Antibody Fv design against a bacterial plasmid stabilization system protein

How can a binder cover greasy side chains without stranding the charged ones beside them? That is the problem posed by this site on a bacterial plasmid stabilization system protein, where a largely helical surface mixes aromatic and aliphatic residues with lysines and carboxylates. All structures and outcomes here are computed, with designs compared by score and nothing measured at the bench.

Target sequence: MLNLTFHPDLSQEIKSSYDWYQLQAKGLGDDFIKELEPAFKTILALPRTWPKFGANHHRFLLSRFPFSVIYQVHSDNLYVIAIMHNSKNPGYWLKRG

Starting Fv: VH: EVQLVESGGGLVQPGGSLRLSCAASGYTFSSDYMHWVRQAPGKGLEWVARVRPSDGSTSYNQKFKGRFTLSVDNSKNTAYLQMNSLRAEDTAVYYCARYPTDWWGQGTLVTVSS VL: DIQMTQSPSSLSASVGDRVTITCRSSQSNMAYLGFAILHWYQQKPGKAPKLLIYTTDELLSGVPSRFSGSGSGTDFTLTISSLQPEDFATYFCSQNDGDTWTFGQGTKVEIK

Numbering is sequential along each chain, not by an antibody scheme. Binder residues carry the label VH or VL, and unlabelled residues belong to the target. At the start, VH lies against Lys26, Gly27, Asp30 and Asp31, while CDR-L1 of VL covers hydrophobic residues including Phe6, Ile14, Tyr18 and Phe40. This design is the current lead until a trial betters it.

Trial 1. What happens with VH D102W + VL A31M, in CDR-H3 and CDR-L1? Prediction: a loss. VH Asp102 forms a salt bridge with Lys26, which tryptophan cannot do, and VL Ala31 has no steady contact. The variant cannot be placed reliably on the target. The missing charge is a plausible cause, but the two substitutions are not tested separately.

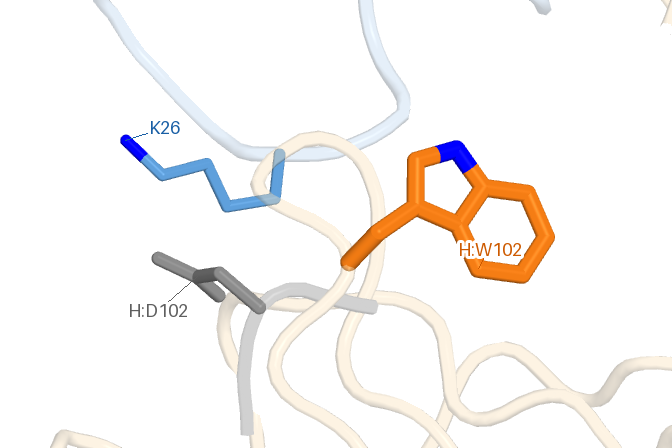
VH D102W is shown with Lys26, with the old side chain in gray, the new one in orange and target residues in blue. Only one of the repeated predictions is pictured each time, with dashes for its possible hydrogen bonds; the discussion ignores those that don't recur across predictions.

Trial 2. How does VH D32N + VL Y32F fare, in CDR-H1 and CDR-L1? Prediction: it is inferior by the score. VH Asp32 rests against Lys26. VL Tyr32 lies among Phe6, Ile14, Leu36 and Phe40 and hydrogen-bonds to Glu37. The pair removes a charge and a hydroxyl, leaving the binding mode uncertain, and neither substitution can be blamed alone.

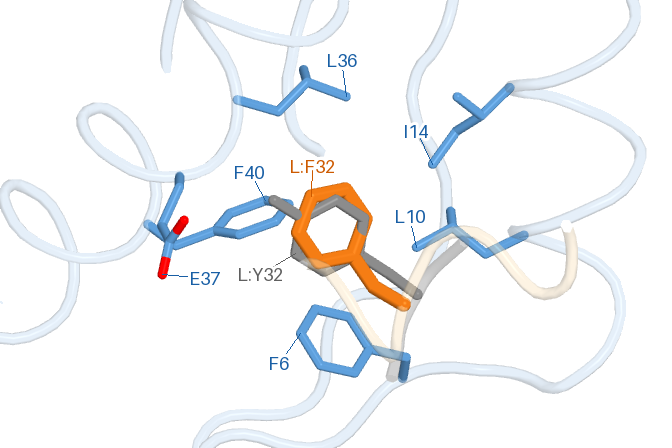
VL Y32F is shown with Phe6, Ile14, Leu36, Glu37 and Phe40.

Trial 3. What about VH D32A by itself? Prediction: a gain, and it is carried forward. Alanine keeps the contact with Lys26, so this position evidently needs no negative charge. VH Ser31 gains a backbone-to-backbone hydrogen bond with Lys26, VH Tyr33 reaches Leu28 and VH Arg50 pairs with Asp31, although VL Asp99 loses its packing against Lys34. The smaller side chain may let CDR-H1 settle closer.

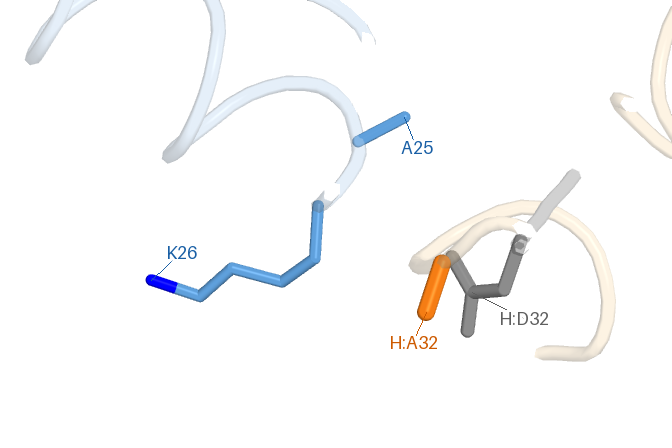
VH D32A is shown with Ala25 and Lys26.

Trial 4. What does VL T55I do in CDR-L2? Prediction: a large loss. The threonine only grazes Tyr18, and with isoleucine no dependable arrangement of the complex emerges. Both side chains are β-branched, so the lost hydroxyl or added bulk may matter, but so slight a contact does not explain the result.

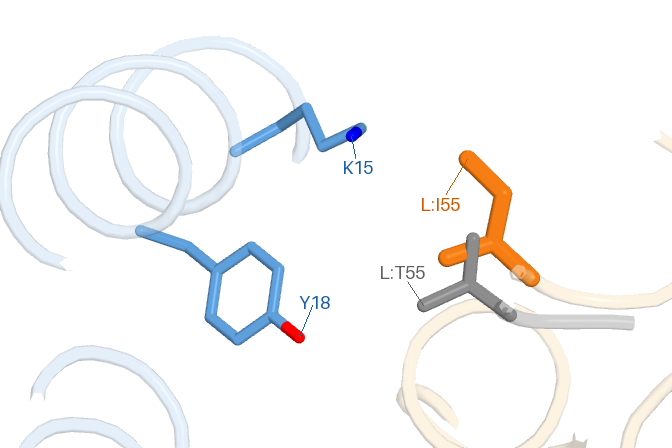
VL T55I, overlaid on the earlier design's pose, is shown with Lys15 and Tyr18.

Trial 5. How does CDR-H3 respond to VH P100N? Prediction: the variant is far inferior by the score. Proline sits against Lys26, whereas asparagine gives up that contact and merely brushes Tyr18 and Gln22. Salt bridges gained elsewhere, VH Arg52 with Asp31 and VL Glu58 with Lys15, do not compensate. Proline probably supplies both a nonpolar surface and a restraint on this short loop.

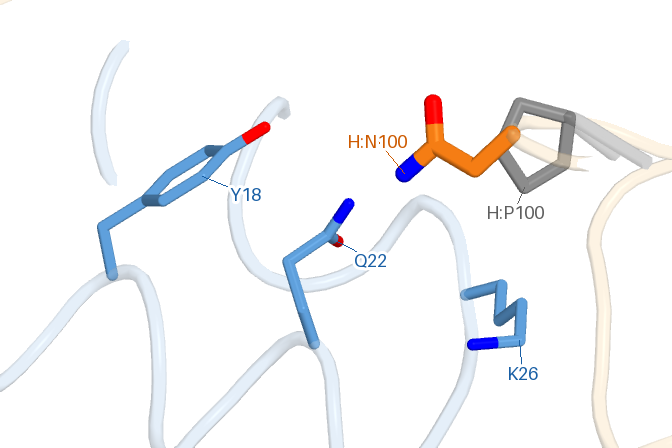
VH P100N is shown with Tyr18, Gln22 and Lys26.

Trial 6. What follows from VH S31V in CDR-H1? Prediction: a large loss. Serine hydrogen-bonds to Lys26 backbone to backbone, and the valine variant has no trustworthy placement. Valine has the same backbone groups, so any effect on that bond is presumably indirect, perhaps through a branched side chain altering the loop's shape.

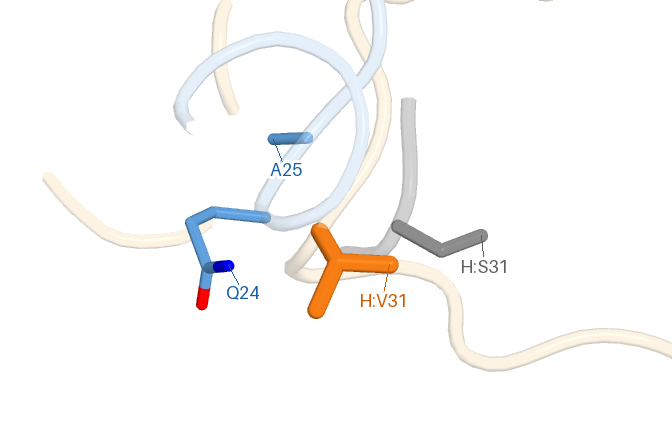
VH S31V, overlaid on the earlier design's pose, is shown with Gln24 and Ala25.

Trial 7. Where does VH Y99D, in CDR-H3, leave the design? Prediction: superior by the score, so it joins the current lead. Tyrosine contacts Lys26, Gly27 and Asp30 and hydrogen-bonds to Asp30. Aspartate keeps only the Lys26 packing and brings its charge close to the like-charged Asp30. CDR-H1 loses contacts with Lys26, but VH Arg52 bridges to Asp31, VL Glu58 bridges to Lys15 and VL Ala31 meets Phe6. The benefit may lie in this wider readjustment, since the local contacts alone do not explain it.

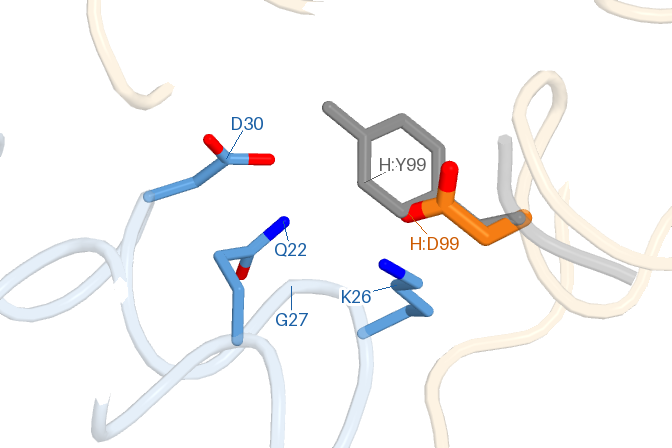
VH Y99D is shown with Gln22, Lys26, Gly27 and Asp30.

Trial 8. What is the effect of VL W101Q in CDR-L3? Prediction: a large loss. Tryptophan makes only glancing contact with Asp30, and glutamine holds no steady contact. The design falls even though VH Arg50 gains a salt bridge with Asp30 and VH Asp99 a hydrogen bond to the Gly27 backbone. The ring may support the Fv's own structure, which target contacts would not reveal.

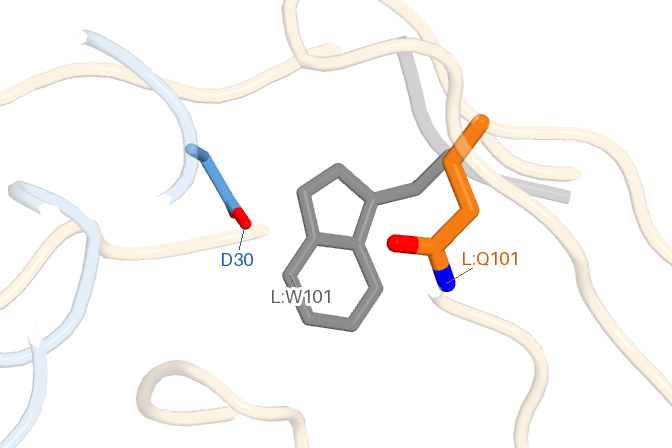
VL W101Q is shown with Asp30.

Trial 9. And VH Y33D, in CDR-H1? Prediction: inferior by the score. Tyrosine lies against Asp31 and hydrogen-bonds to it, while aspartate instead makes a backbone bond with Lys26. Its neighbors regain their Lys26 contacts, but the salt bridge from VH Arg50 to Asp31 disappears. A neutral hydrogen-bond donor probably suits this acidic spot better than another carboxylate.

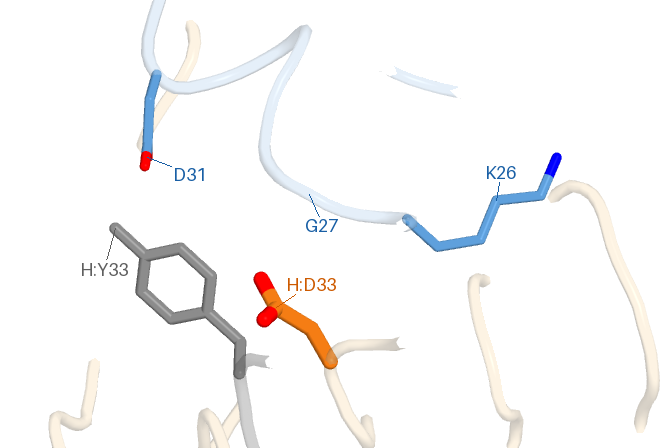
VH Y33D is shown with Lys26, Gly27 and Asp31.

Trial 10. What comes of VL G34L in CDR-L1? Prediction: a gain, and the leucine is kept. Glycine just skims Ser11. Leucine nestles among Phe6, Leu10, Ile14 and Phe40, with a backbone hydrogen bond to Ser11. The loop's other contacts change too: VL Tyr32 leaves Phe6 and Ile14, VL Ala31 leaves Phe6, VL Asn29 meets Glu37, and VL Met30 gains Phe6 and a backbone hydrogen bond with Glu37. Burying an aliphatic side chain in this hydrophobic patch is the likely benefit.

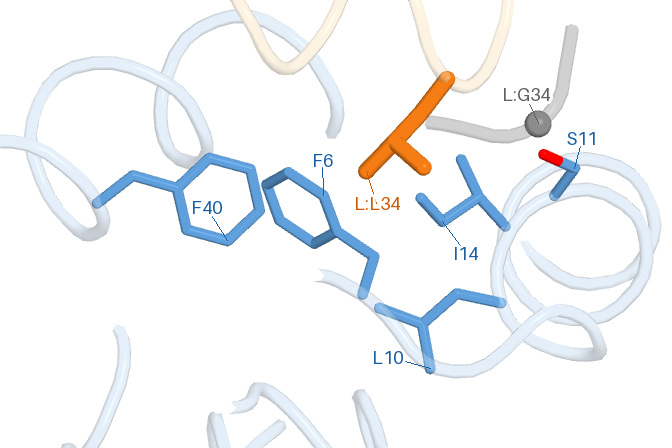
VL G34L, with the old binder overlaid on the new pose, is shown with Phe6, Leu10, Ser11, Ile14 and Phe40.

Trial 11. Next door, how does VL F35Y compare? Prediction: a loss. Phenylalanine fits against Ile14, Lys15, Tyr18 and Ile33. With tyrosine the binder shifts, and the ring contacts Gln12 and Lys15 instead. VL Tyr32 returns to the hydrophobic patch, while VL Asn29 and VL Met30 lose their newly gained contacts. The hydroxyl is probably hard to accommodate in phenylalanine's largely nonpolar seat.

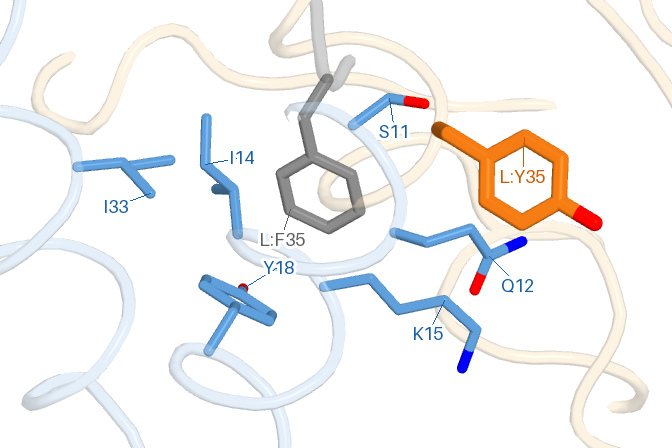
VL F35Y is shown with Gln12, Ile14, Lys15, Tyr18 and Ile33.

Trial 12. What does VH D99P do in CDR-H3? Prediction: it is far inferior by the score. Aspartate rests on Lys26, close to Asp30. Proline would remove the like-charge pairing, yet the variant's position on the target is unresolved. A second proline directly before VH Pro100 may constrain the loop into an unsuitable shape.

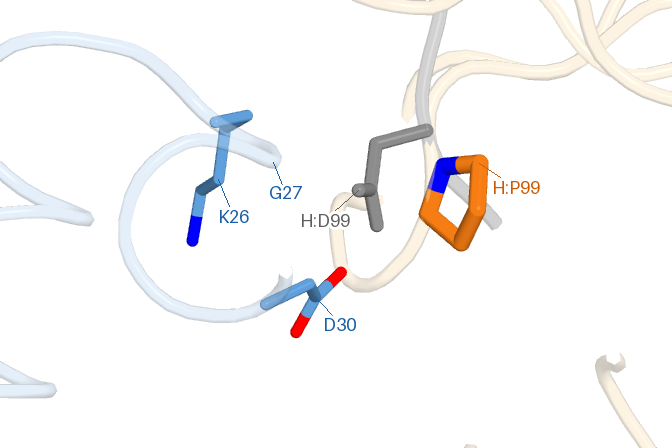
VH D99P, overlaid on the earlier design's pose, is shown with Lys26, Gly27 and Asp30.

Trial 13. What about VL Y32G + VL Y54W, in CDR-L1 and the framework beside CDR-L2? Prediction: a gain, and both enter the current lead. VL Tyr32 has no steady contact by now, and neither does glycine. VL Tyr54 lies on Tyr18 and hydrogen-bonds to Gln22, whereas tryptophan spans both and hydrogen-bonds to Asp19. VL Ala31 also reaches Leu36 and Phe40, and VL Leu34 trades Phe40 for packing against Ser11. The broader ring and a freer loop may each help, but their contributions cannot be separated.

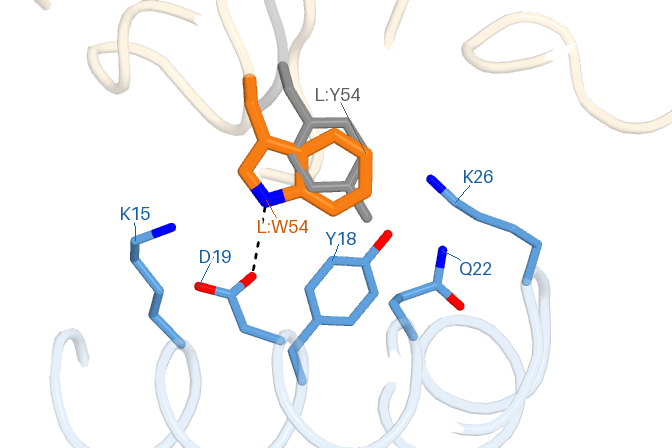
VL Y54W is shown with Lys15, Tyr18, Asp19, Gln22 and Lys26.

Trial 14. How does VL G98K fare in CDR-L3? Prediction: a large loss. Glycine is at the edge of contact with Asp30, Asp31 and Lys34. Lysine forms no salt bridge with either aspartate and only brushes Lys34, while VH Tyr33 loses its packing against Asp31. Added bulk or positive charge near Lys34 may be responsible.

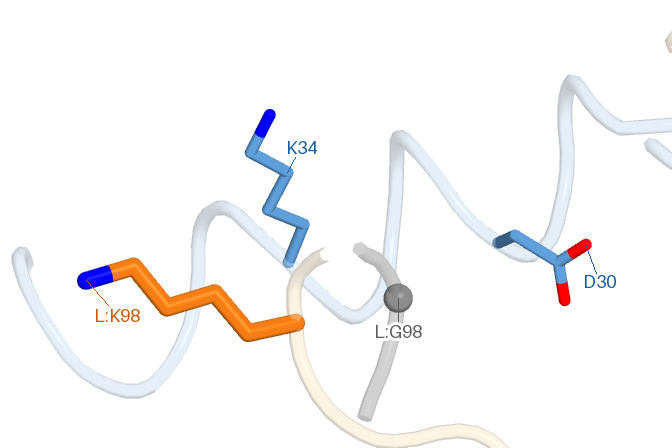
VL G98K is shown with Asp30 and Lys34.

Trial 15. What difference does one methylene make in VH D99E? Prediction: the design is far inferior by the score. Glutamate remains near Asp30 but loses aspartate's packing against Lys26. VH Ala32 picks up Lys26 and VL Leu33 gains Phe6 and Leu10, but VL Met30 loses Leu4 and Phe6, and VL Asn29 loses Glu37. With tyrosine, proline and glutamate all behind aspartate, fit seems to matter more here than charge alone.

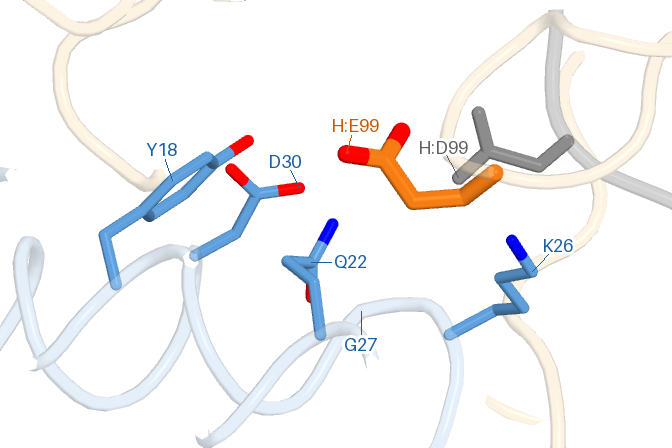
VH D99E is shown with Tyr18, Gln22, Lys26, Gly27 and Asp30.

Trial 16. What is the effect of VL N96S in CDR-L3? Prediction: a loss. Asparagine makes marginal contact with Asp30, and the shorter serine makes no steady contact. No other contact change stands out, so the interface offers little explanation.

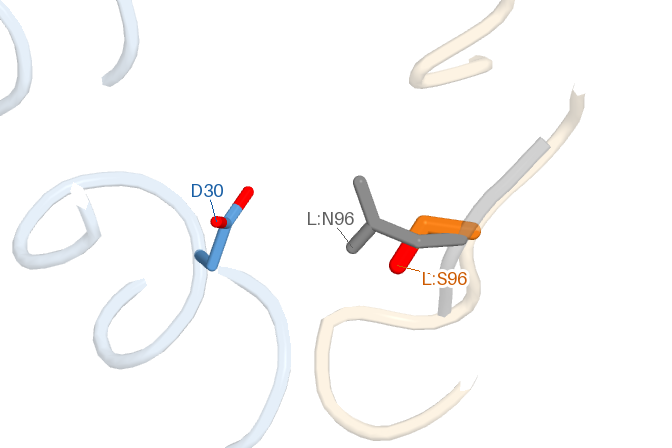
VL N96S is shown with Asp30.

Trial 17. What happens with VL G98R? Prediction: another large loss. Glycine's light contacts with Asp30, Asp31 and Lys34 give way to arginine lying against Lys34. VL Leu34 regains Phe40, but VL Met30 loses Phe6 and, as with lysine, VH Tyr33 loses its packing against Asp31. Long cationic side chains seem ill suited here, though size, charge and the loss of glycine's flexibility cannot be told apart.

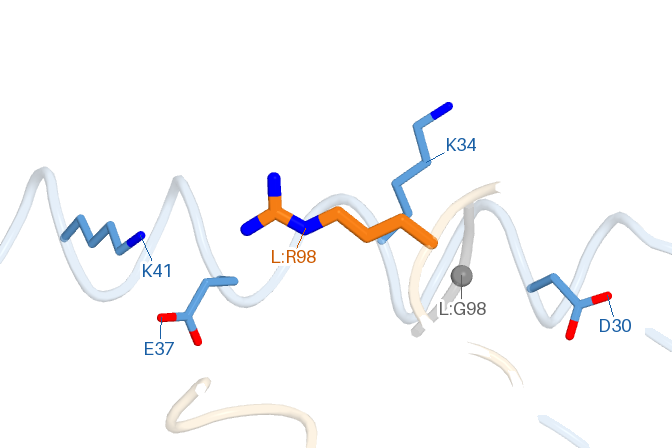
VL G98R is shown with Asp30, Lys34, Glu37 and Lys41.

The best design overall comes from trial 13 and carries VH D32A + VH Y99D + VL Y32G + VL G34L + VL Y54W. It is far superior to the start by the score, and its interface is modelled with confidence.

Final Fv: VH: EVQLVESGGGLVQPGGSLRLSCAASGYTFSSAYMHWVRQAPGKGLEWVARVRPSDGSTSYNQKFKGRFTLSVDNSKNTAYLQMNSLRAEDTAVYYCARDPTDWWGQGTLVTVSS VL: DIQMTQSPSSLSASVGDRVTITCRSSQSNMAGLLFAILHWYQQKPGKAPKLLIWTTDELLSGVPSRFSGSGSGTDFTLTISSLQPEDFATYFCSQNDGDTWTFGQGTKVEIK

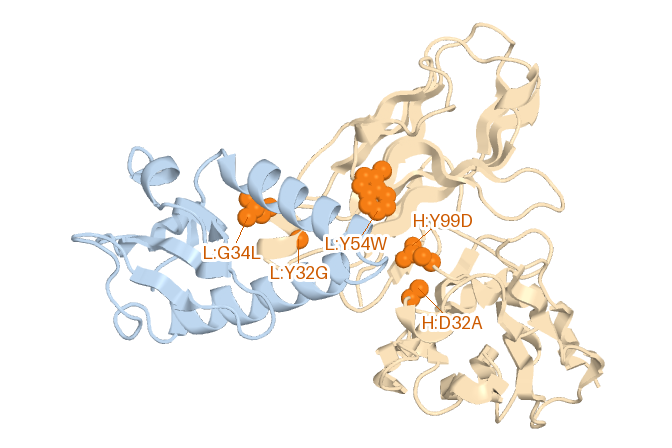
The final complex is shown with the target in pale blue, the binder in pale orange and the side chains that differ from the start as orange spheres.

So what does this target want? The predictions favor nonpolar side chains from CDR-L1 on its hydrophobic surface: VL Met30 against Leu4, Phe6, Phe40 and Leu44, VL Ala31 against Leu36 and Phe40, VL Leu34 against Phe6, Leu10 and Ile14, and VL Phe35 and VL Ile37 against Tyr18 and Ile33. The best design adds a broad aromatic at VL 54, tested only together with glycine at VL 32.

Around this core, the modelled interface pairs opposite charges: VH Arg50 with Asp30, VH Arg52 with Asp31, VL Glu58 with Lys15 and VL Asp99 with Lys34. The predictions also favor tyrosine at VH 33 to hydrogen-bond with Asp31, and the compact VH Ser31, VH Ala32, VH Asp99 and VH Pro100 near the target's Lys26 loop.

They argue against a hydroxyl on the VL 35 ring, a carboxylate at VH 33, glutamate or proline at VH 99, and long cations at VL 98. They also warn against treating lightly contacting residues as free to change, since the substitutions tried at VL Thr55, VL Asn96, VL Gly98 and VL Trp101 all bring predicted losses.